Designing a nanobody against the endoribonuclease YoeB

An isoleucine on a surface loop marks this site on YoeB, an endoribonuclease from Acaryochloris. The starting nanobody surrounds it with all three binding loops (CDRs) and part of its framework. All structures and binding effects here are computed predictions, not measurements.

Target sequence: MSKRKSNISDQPLTVFRRYANLSPQFREDLKALAQTEPKLYDRTWVIIDNTLEDPFKGIGKPEPLKHIGSDIWSRRLSHEHRIVYVVRDERIDFIQAKYHY

Starting nanobody: QVQLVESGGGMVQPGGSLRLSCAASGFKLSDYWISWVRRAPGKGPEWVSTILTRDGITSYADSVKGRFTISRDNAKNTLYLQMNSLKPEDTALYYCARVDWIGGKAEYAHWGQGTQVTVSS

Predicted structure:
């Protein structure tokens, strides 16, 4: 998340920041979690924020899905669910938050 | 009953183009992640590109970025790989593969028989 405030001139270096793109499937997953698993819904937002800070380290044991795609990563949301995302140069595409099928 | 059938391979000269097709039956392509994976002579499988479920978000191996384009036509339940600026190192048997989540892991559970692409002068 970009923290654009009234005074940016004091920052020591240009900080590369990615924005979040929440895919339609991810938005459906969020809605479902909000309705049936509110603790996981809250944790999903914690993981989103942490992923935007550093897509390669942090909460949920981030791991690449190398055999499926070089930029595709996952983080554990629960025993049953993972947050899957694609790391781009300027954004992170959040793909899904629930195990499907 | 899940079936994937690749087609469109052939022989081309370096710099040429081909479009591969993968016809799916027994499931809706838009419900799954589908990848193109290739196997060159004497080599193991190499991931080429993935299209992610109904959102159409894509990912590419570095070796093919800017030259290959994955796409699909949901009405025809068919996946495509447009390959431009082909090089001899693109010579391989090309498969489409469906990604399934088995035990919380993403795995290639269903494959086609492959279509041969040969790039030589």
């Amino acid at each position: 998340m970009s923290k654009r405030k009234s005074n940016i001139s004091d920052q020591p270096l240009t900080v590369f920041r990615r924005y979040a793109n929440l895919s339609p499937q991810f938005r459906e997953d969020l809605k479902a979690l909000a309705q049936t698993e509110p603790k996981l819904y809250d944790r999903t937002w914690v993981i989103i924020d942490n992923t935007l800070e550093d897509p390669f380290k942090g909460i949920g044991k981030p791991e690449p899905l190398k055999h499926i795609g070089s930029d595709i990563w996952s983080r554990r949301l629960s025993h049953e669910h993972r947050i899957v995302y694609v790391v781009r140069d300027e954004r992170i595409d959040f793909i899904q938050a629930k195990y499907h099928y | 009953q899940v079936q994937l059938v690749e087609s469109g391979g052939g022989m081309v000269q370096p710099g040429g183009s081909l479009r591969l097709s993968c016809a799916a039956s027994g499931f809706k392509l838009s419900d799954y992640w589908i990848s193109w994976v290739r196997r060159a002579p004497g080599k193991g499988p190499e991931w080429v590109s993935t299209i992610l479920t109904r959102d159409g978000i894509t990912s590419y191996a570095d070796s093919v970025k800017g030259r290959f384009t994955i796409s699909r036509d949901n009405a025809k339940n068919t996946l495509y790989l447009q390959m431009n600026s082909l090089k001899p190192e693109d010579t391989a048997l090309y498969y489409c593969a469906r990604v399934d989540w088995i035990g919380g892991k993403a795995e290639y559970a269903h494959w086609g028989q492959g279509t041969q692409v040969t790039v030589s002068s």

Numbering is sequential along each chain, not by an antibody scheme. The isoleucine is target Ile68, and nearby strands present the hydrophobic Ile72, Val84 and Ile95. Every swap is in the nanobody. Each mutant is built from and compared with the working design, the best so far.

Q: What do Asp55→Ile, Ile57→Asp and Tyr108→Thr do?

A: They are expected to reduce affinity greatly. In CDR2, Ile55 loses the aspartate's hydrogen bonds to target Ser23 and the Gln25 backbone, and Asp57 brings a negative charge near target Asp93, probably causing repulsion. In CDR3, Thr108 gives up the tyrosine's hydrogen bond to the target's His67 backbone and only grazes Ile68.

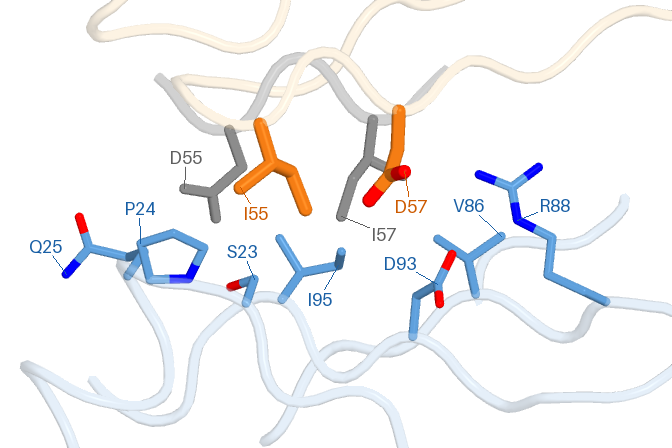
Asp55→Ile and Ile57→Asp, with old side chains gray and new ones orange, beside target Ser23, Gln25 and Asp93 in blue. These views use one predicted model apiece and draw its polar contacts as dashes; some don't hold up in repeat predictions, and the text doesn't count them.

Q: How about Tyr32→Trp, Ala106→Asp and Tyr108→Val?

A: This mutant ranks lower. Trp32 in CDR1 gains packing against target Tyr101. In CDR3, however, Asp106 trades target His67 and Ile68 for Leu65, an unpromising neighbor for a charge, while Val108 makes no lasting contact. A looser hold on that loop may be the cost.

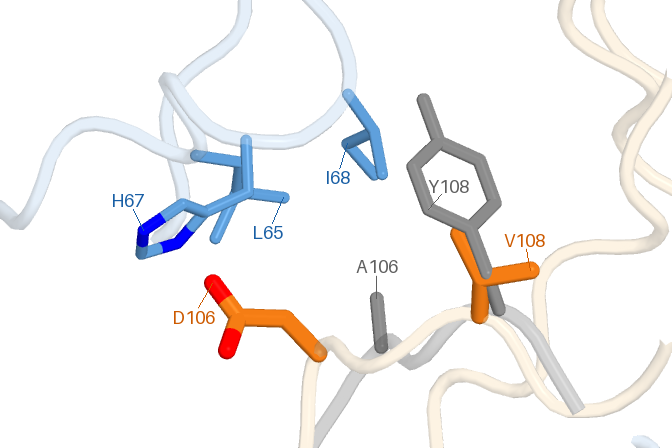
Ala106→Asp and Tyr108→Val with target Leu65, His67 and Ile68.

Q: What follows from Asp55→Met with Asp100→Tyr?

A: The modelled interaction gets much weaker. Tyr100 in CDR3 newly reaches target Tyr101, but Met55 rests against target Pro24 without replacing the aspartate's hydrogen bonds. Binder Trp33 also loses target Leu65.

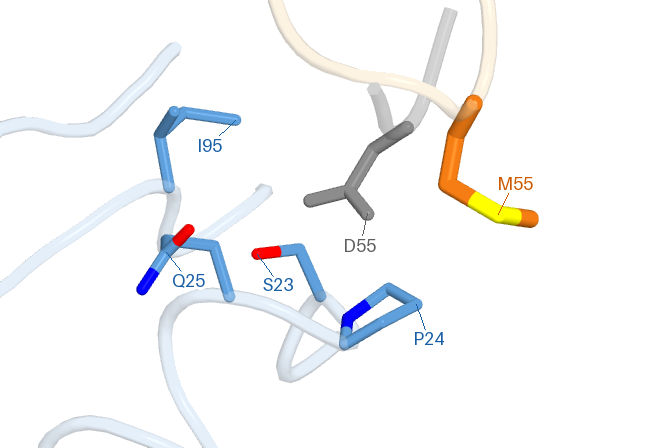
Asp55→Met near target Ser23, Pro24 and Gln25.

Q: And Arg54→Leu with Tyr108→Asn?

A: Predicted affinity is about unchanged, so the starting design stays. Leu54 in CDR2 forfeits a salt bridge to target Glu28 and a hydrogen bond to Gln25. Asn108 loses the ring's packing but still hydrogen-bonds to the target's His67 backbone, suggesting that this bond matters more than the ring.

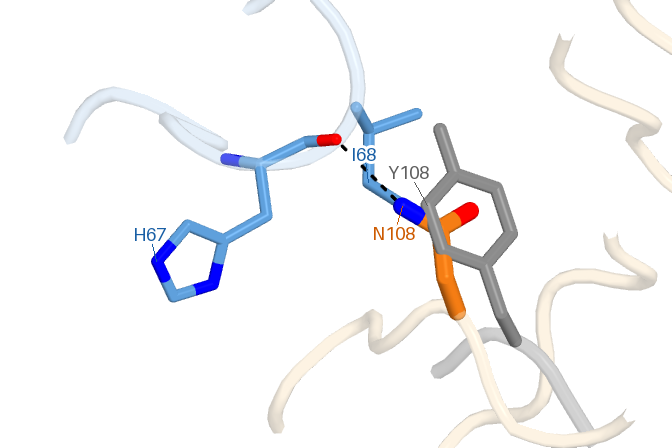
Tyr108→Asn beside target His67 and Ile68.

Q: How does Asp55→Ser with Ile57→Tyr fare?

A: The mutant is expected to be a weaker binder. Ser55 only brushes target Ser23, while Tyr57 spreads beyond target Ile95 onto Val86, Arg88 and Asp93. The backbone of binder Thr58 loses its hydrogen bond to target Arg88, and binder Ser59 leaves target Ile72, so the ring may displace its neighbors.

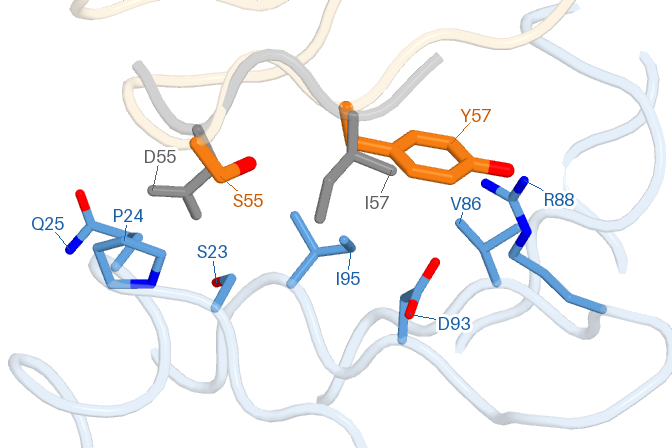
Ile57→Tyr and Asp55→Ser with target Ser23, Val86, Arg88 and Ile95.

Q: What if the swaps are Asp55→Val and Ile57→His?

A: Binding is less likely, by the model. Val55 replaces hydrogen bonds with packing against target Ser23 and Ile95, and His57 hydrogen-bonds to target Arg88. Binder Thr58 and Ser59 lose the same contacts as before, again hinting that a ring at 57 disturbs CDR2.

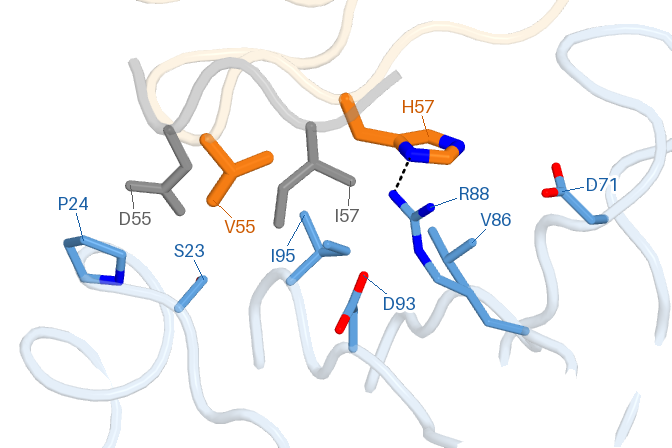
Ile57→His and Asp55→Val among target Ser23, Val86, Arg88 and Ile95.

Q: Where do Asp55→Gly, Ser59→Asp and Asp100→Glu leave the design?

A: It ranks lower. Asp59 in CDR2 gains hydrogen bonds to target Ser70 and the Asp71 backbone, but sits near Asp71's negative charge. That repulsion and the hydrogen bonds lost at 55 may outweigh the gain. Glu100, like the aspartate, finds no stable partner.

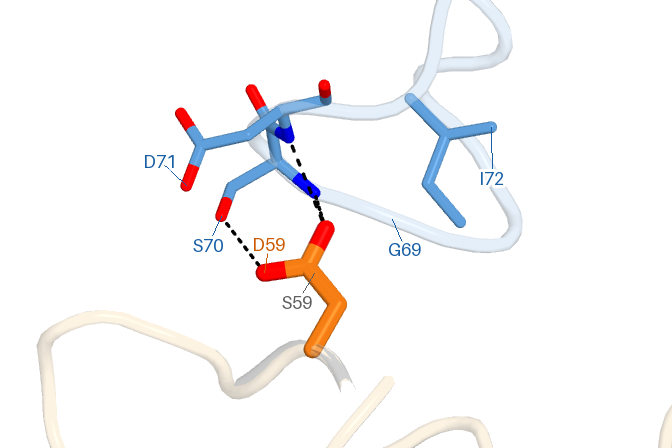
Ser59→Asp beside target Ser70, Asp71 and Ile72.

Q: What happens with Trp33→Tyr and Asp55→Ser?

A: This mutant is expected to be a stronger binder and becomes the working design. In CDR1, Trp33 lies against target Leu65, Ile68, Ile72 and Val84. Tyr33 keeps Val84, reaches Ile95 and hydrogen-bonds to Gln96, so a ring with a hydroxyl plausibly suits this partly polar surface. Ser55 loses the aspartate's hydrogen bonds. Its presence in an earlier, lower-ranked mutant points toward Tyr33, though neither swap is tested alone.

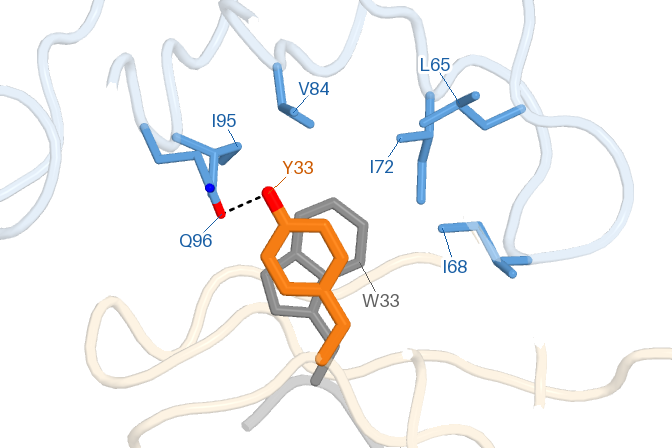
Trp33→Tyr with target Ile68, Val84, Ile95 and Gln96.

Q: What comes of adding Lys28→Ile, Val99→Ile and Gly103→Asn?

A: The modelled interaction gets stronger, and all three are carried forward. Ile99 in CDR3 meets target Ile68 as valine does, perhaps more snugly with its extra carbon. Binder positions 28 in CDR1 and 103 in CDR3 have no persistent target contact before or after, so the contacts leave the gain unexplained.

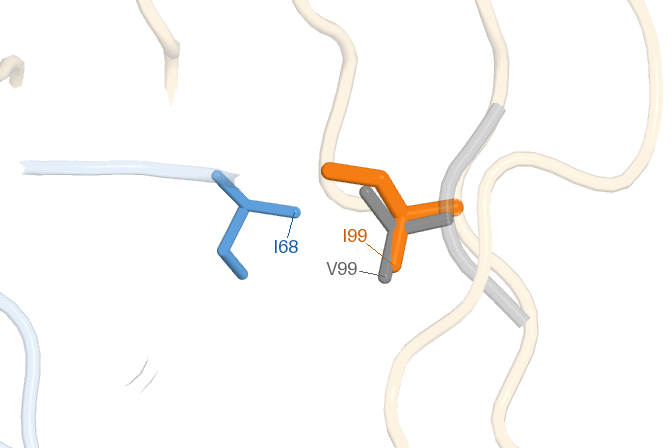
Val99→Ile next to target Ile68.

Q: How do Leu52→Asp and Tyr108→Met affect things?

A: A large drop in affinity is expected. Leu52 in CDR2 spans target Ile72 and Ile95, whereas Asp52 keeps only Ile95 and probably pays for placing a charge on a hydrophobic surface. Met108 touches target Ile68 but loses the bond to the His67 backbone.

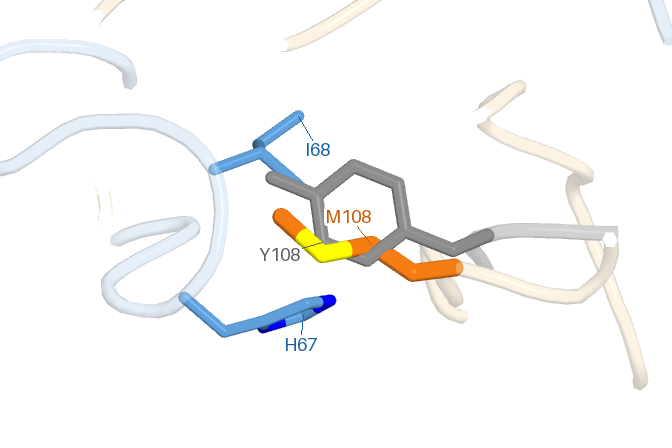
Tyr108→Met with target His67 and Ile68.

Q: What about Tyr32→Trp, Tyr33→Asp and Tyr108→Leu?

A: The mutant ranks far lower. Asp33 scarcely reaches target Gln96, abandoning the tyrosine's packing and hydrogen bond, and Trp32 settles on nothing. Leu108 keeps packing against target His67 and Ile68 but cannot supply the hydrogen bond. CDR2 also comes away from target Ile72.

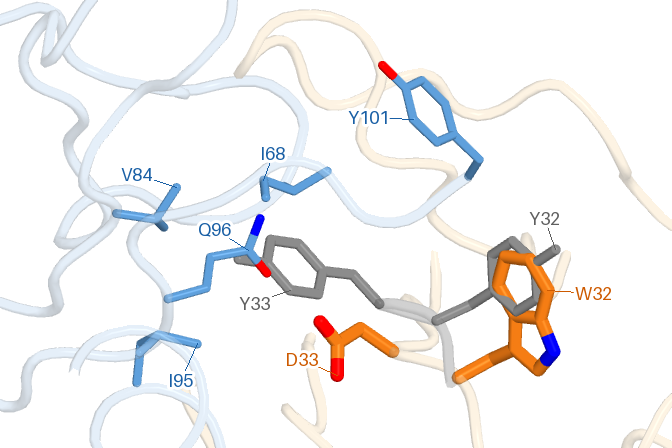
Tyr33→Asp and Tyr32→Trp near target Val84, Gln96 and Tyr101.

Q: What is the effect of Thr58→Glu, Ile99→Leu and Gly104→Arg?

A: By the model, the mutant is much less likely to bind. Glu58 keeps the backbone bond to target Arg88, and Leu99 stays on target Ile68. In the working design, Gly104 in CDR3 hydrogen-bonds through its backbone to target Arg82. Arg104 engages target His79 instead, possibly reshaping CDR3. Binder Ser59 also loses a hydrogen bond to target Asp71.

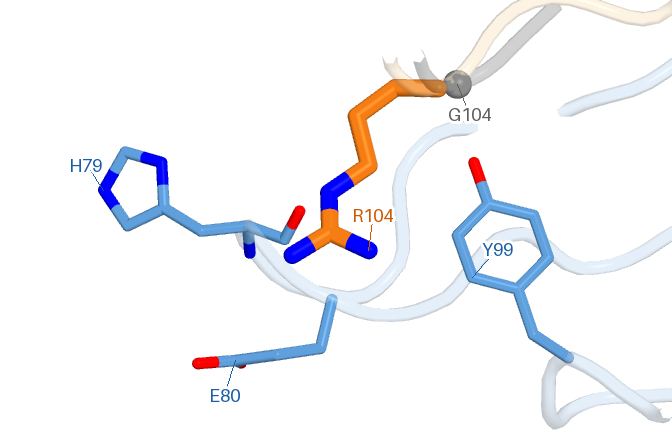
Gly104→Arg beside target His79, Glu80 and Tyr99.

Q: How does Tyr33→Phe with Ala106→Pro compare?

A: The modelled interaction gets weaker. Pro106 keeps the backbone bond to target His67 and adds packing around it. Phe33 retains the ring's contacts and adds target Ile68, but has no hydroxyl for Gln96. Either that missing bond or proline's rigidity could be responsible.

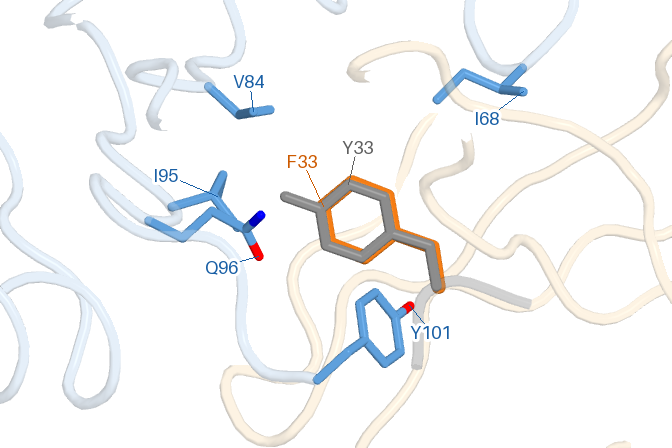
Tyr33→Phe among target Ile68, Val84, Ile95 and Gln96.

Q: And Tyr33→Trp, Lys105→Arg and Ala106→Pro?

A: These swaps are expected to reduce affinity. Trp33 packs much like phenylalanine and also misses the hydrogen bond to target Gln96. Arg105 in CDR3 gains a salt bridge to target Glu63 but approaches the positive Arg82. Pro106 again adds packing, and its presence in both mutants prevents a clean verdict on position 33.

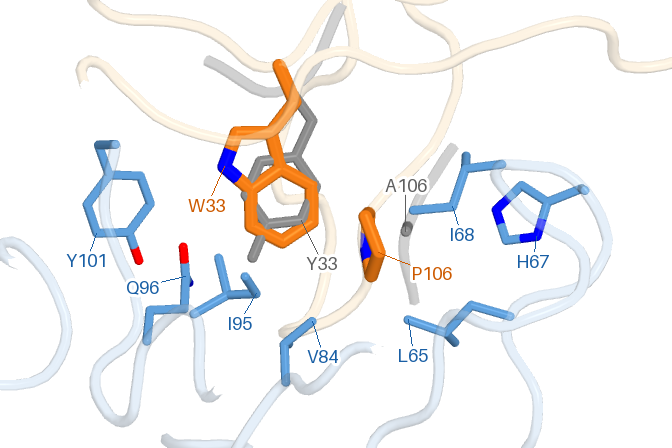
Tyr33→Trp and Ala106→Pro with target Leu65, His67, Ile68 and Gln96.

Q: What do Tyr33→Met, Trp101→Ile and Gly104→Trp produce?

A: They give a mutant that ranks far lower. The model cannot place it reliably, so its contacts are unknown. The swaps remove the ring at 33 and the CDR3 tryptophan covering target Leu65, Arg82, Val84 and Tyr99, while adding bulk where there may be little room.

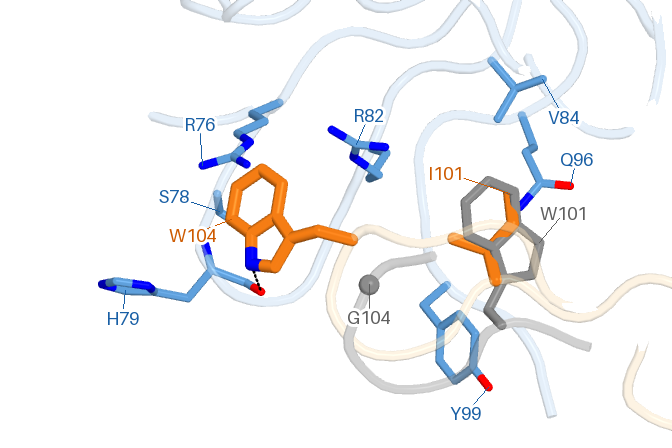
Trp101→Ile and Gly104→Trp with target Arg82, Val84 and Tyr99.

Q: How do Leu52→Ile, Ser59→Asn and Gly104→Ala turn out?

A: The result is expected to be a much weaker binder. Ile52, branched closer to the backbone than leucine, only skims target Ile72 and Ile95. Asn59 moves from target Asp71 and Ile72 to Gly69 and Ser70, and binder Thr50 loses Ile72 as well. Ala104 keeps the bond to target Arg82, so poorer CDR2 packing is a plausible cause.

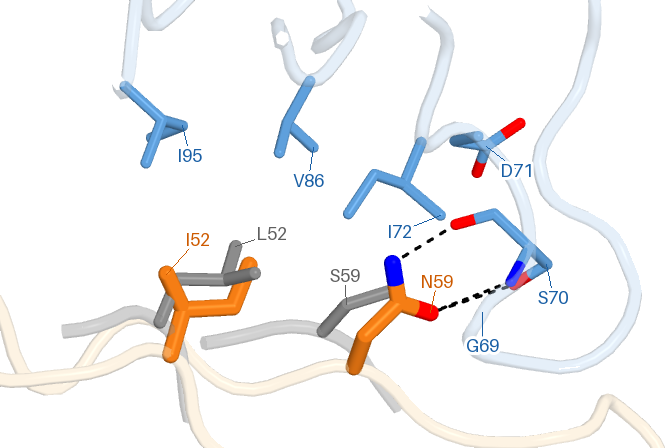
Ser59→Asn and Leu52→Ile near target Ser70, Ile72 and Ile95.

Q: What happens with Asp31→Asn, Thr53→Gly and Ile57→Val?

A: They are expected to enhance affinity, and all join the working design. Asn31 in CDR1 lightly touches target Tyr101, Gly53 in CDR2 sheds the threonine's glancing contacts, and Val57 keeps target Asp93 and Ile95. Binder Arg54 gains packing against target Gln25, as does binder Ser55 against target Ile95. Smaller side chains may let CDR2 settle closer, though no single swap can be credited.

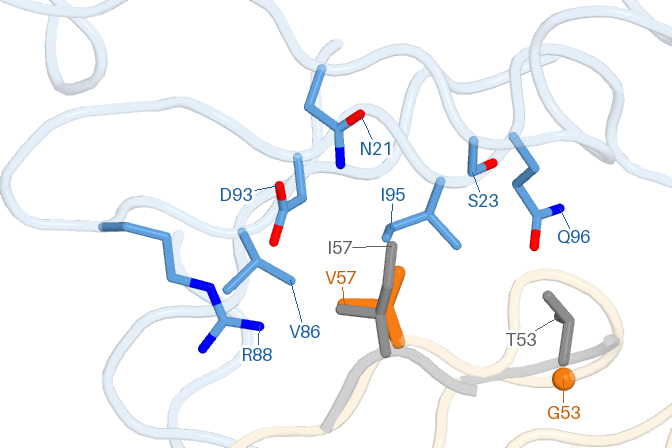
Ile57→Val and Thr53→Gly beside target Asp93, Ile95 and Gln96.

This last mutant is the best overall and is expected to be a much stronger binder than the start. It carries Lys28→Ile, Asp31→Asn, Trp33→Tyr, Thr53→Gly, Asp55→Ser, Ile57→Val, Val99→Ile and Gly103→Asn.

Final nanobody: QVQLVESGGGMVQPGGSLRLSCAASGFILSNYYISWVRRAPGKGPEWVSTILGRSGVTSYADSVKGRFTISRDNAKNTLYLQMNSLKPEDTALYYCARIDWINGKAEYAHWGQGTQVTVSS

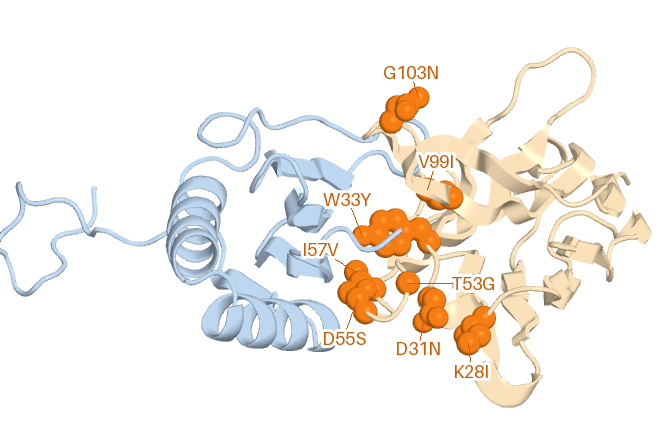
The final complex, with the target pale blue, the nanobody pale orange and side chains that differ from the start as orange spheres.

What does this target want from a binder? Because the swaps come in groups, each preference is an inference. The predictions favor enclosing target Ile68 with hydrophobic and aromatic side chains, here framework Trp47 and CDR3 Ile99 and Tyr108, while binder positions 47, 50, 106 and 108 hydrogen-bond to that loop. Position 108 appears to need a side chain that bonds to the target's His67 backbone, as tyrosine and asparagine do.

Over the target's strands, they favor tyrosine at binder position 33 for packing and a bond to target Gln96, leucine at 52 across target Ile72 and Ile95, and a compact aliphatic residue at 57. The best design also has small residues at 53, 55 and 59, a broad tryptophan at 101 and glycine at 104.

They disfavor mutants with aspartate against the hydrophobic patch (binder 33 or 52), negative charge near target Asp71 or Asp93, rings at binder 57, or bulk at 104. Extra contacts are no guarantee of higher predicted affinity, especially when existing hydrogen bonds or the packing around target Ile72 are lost.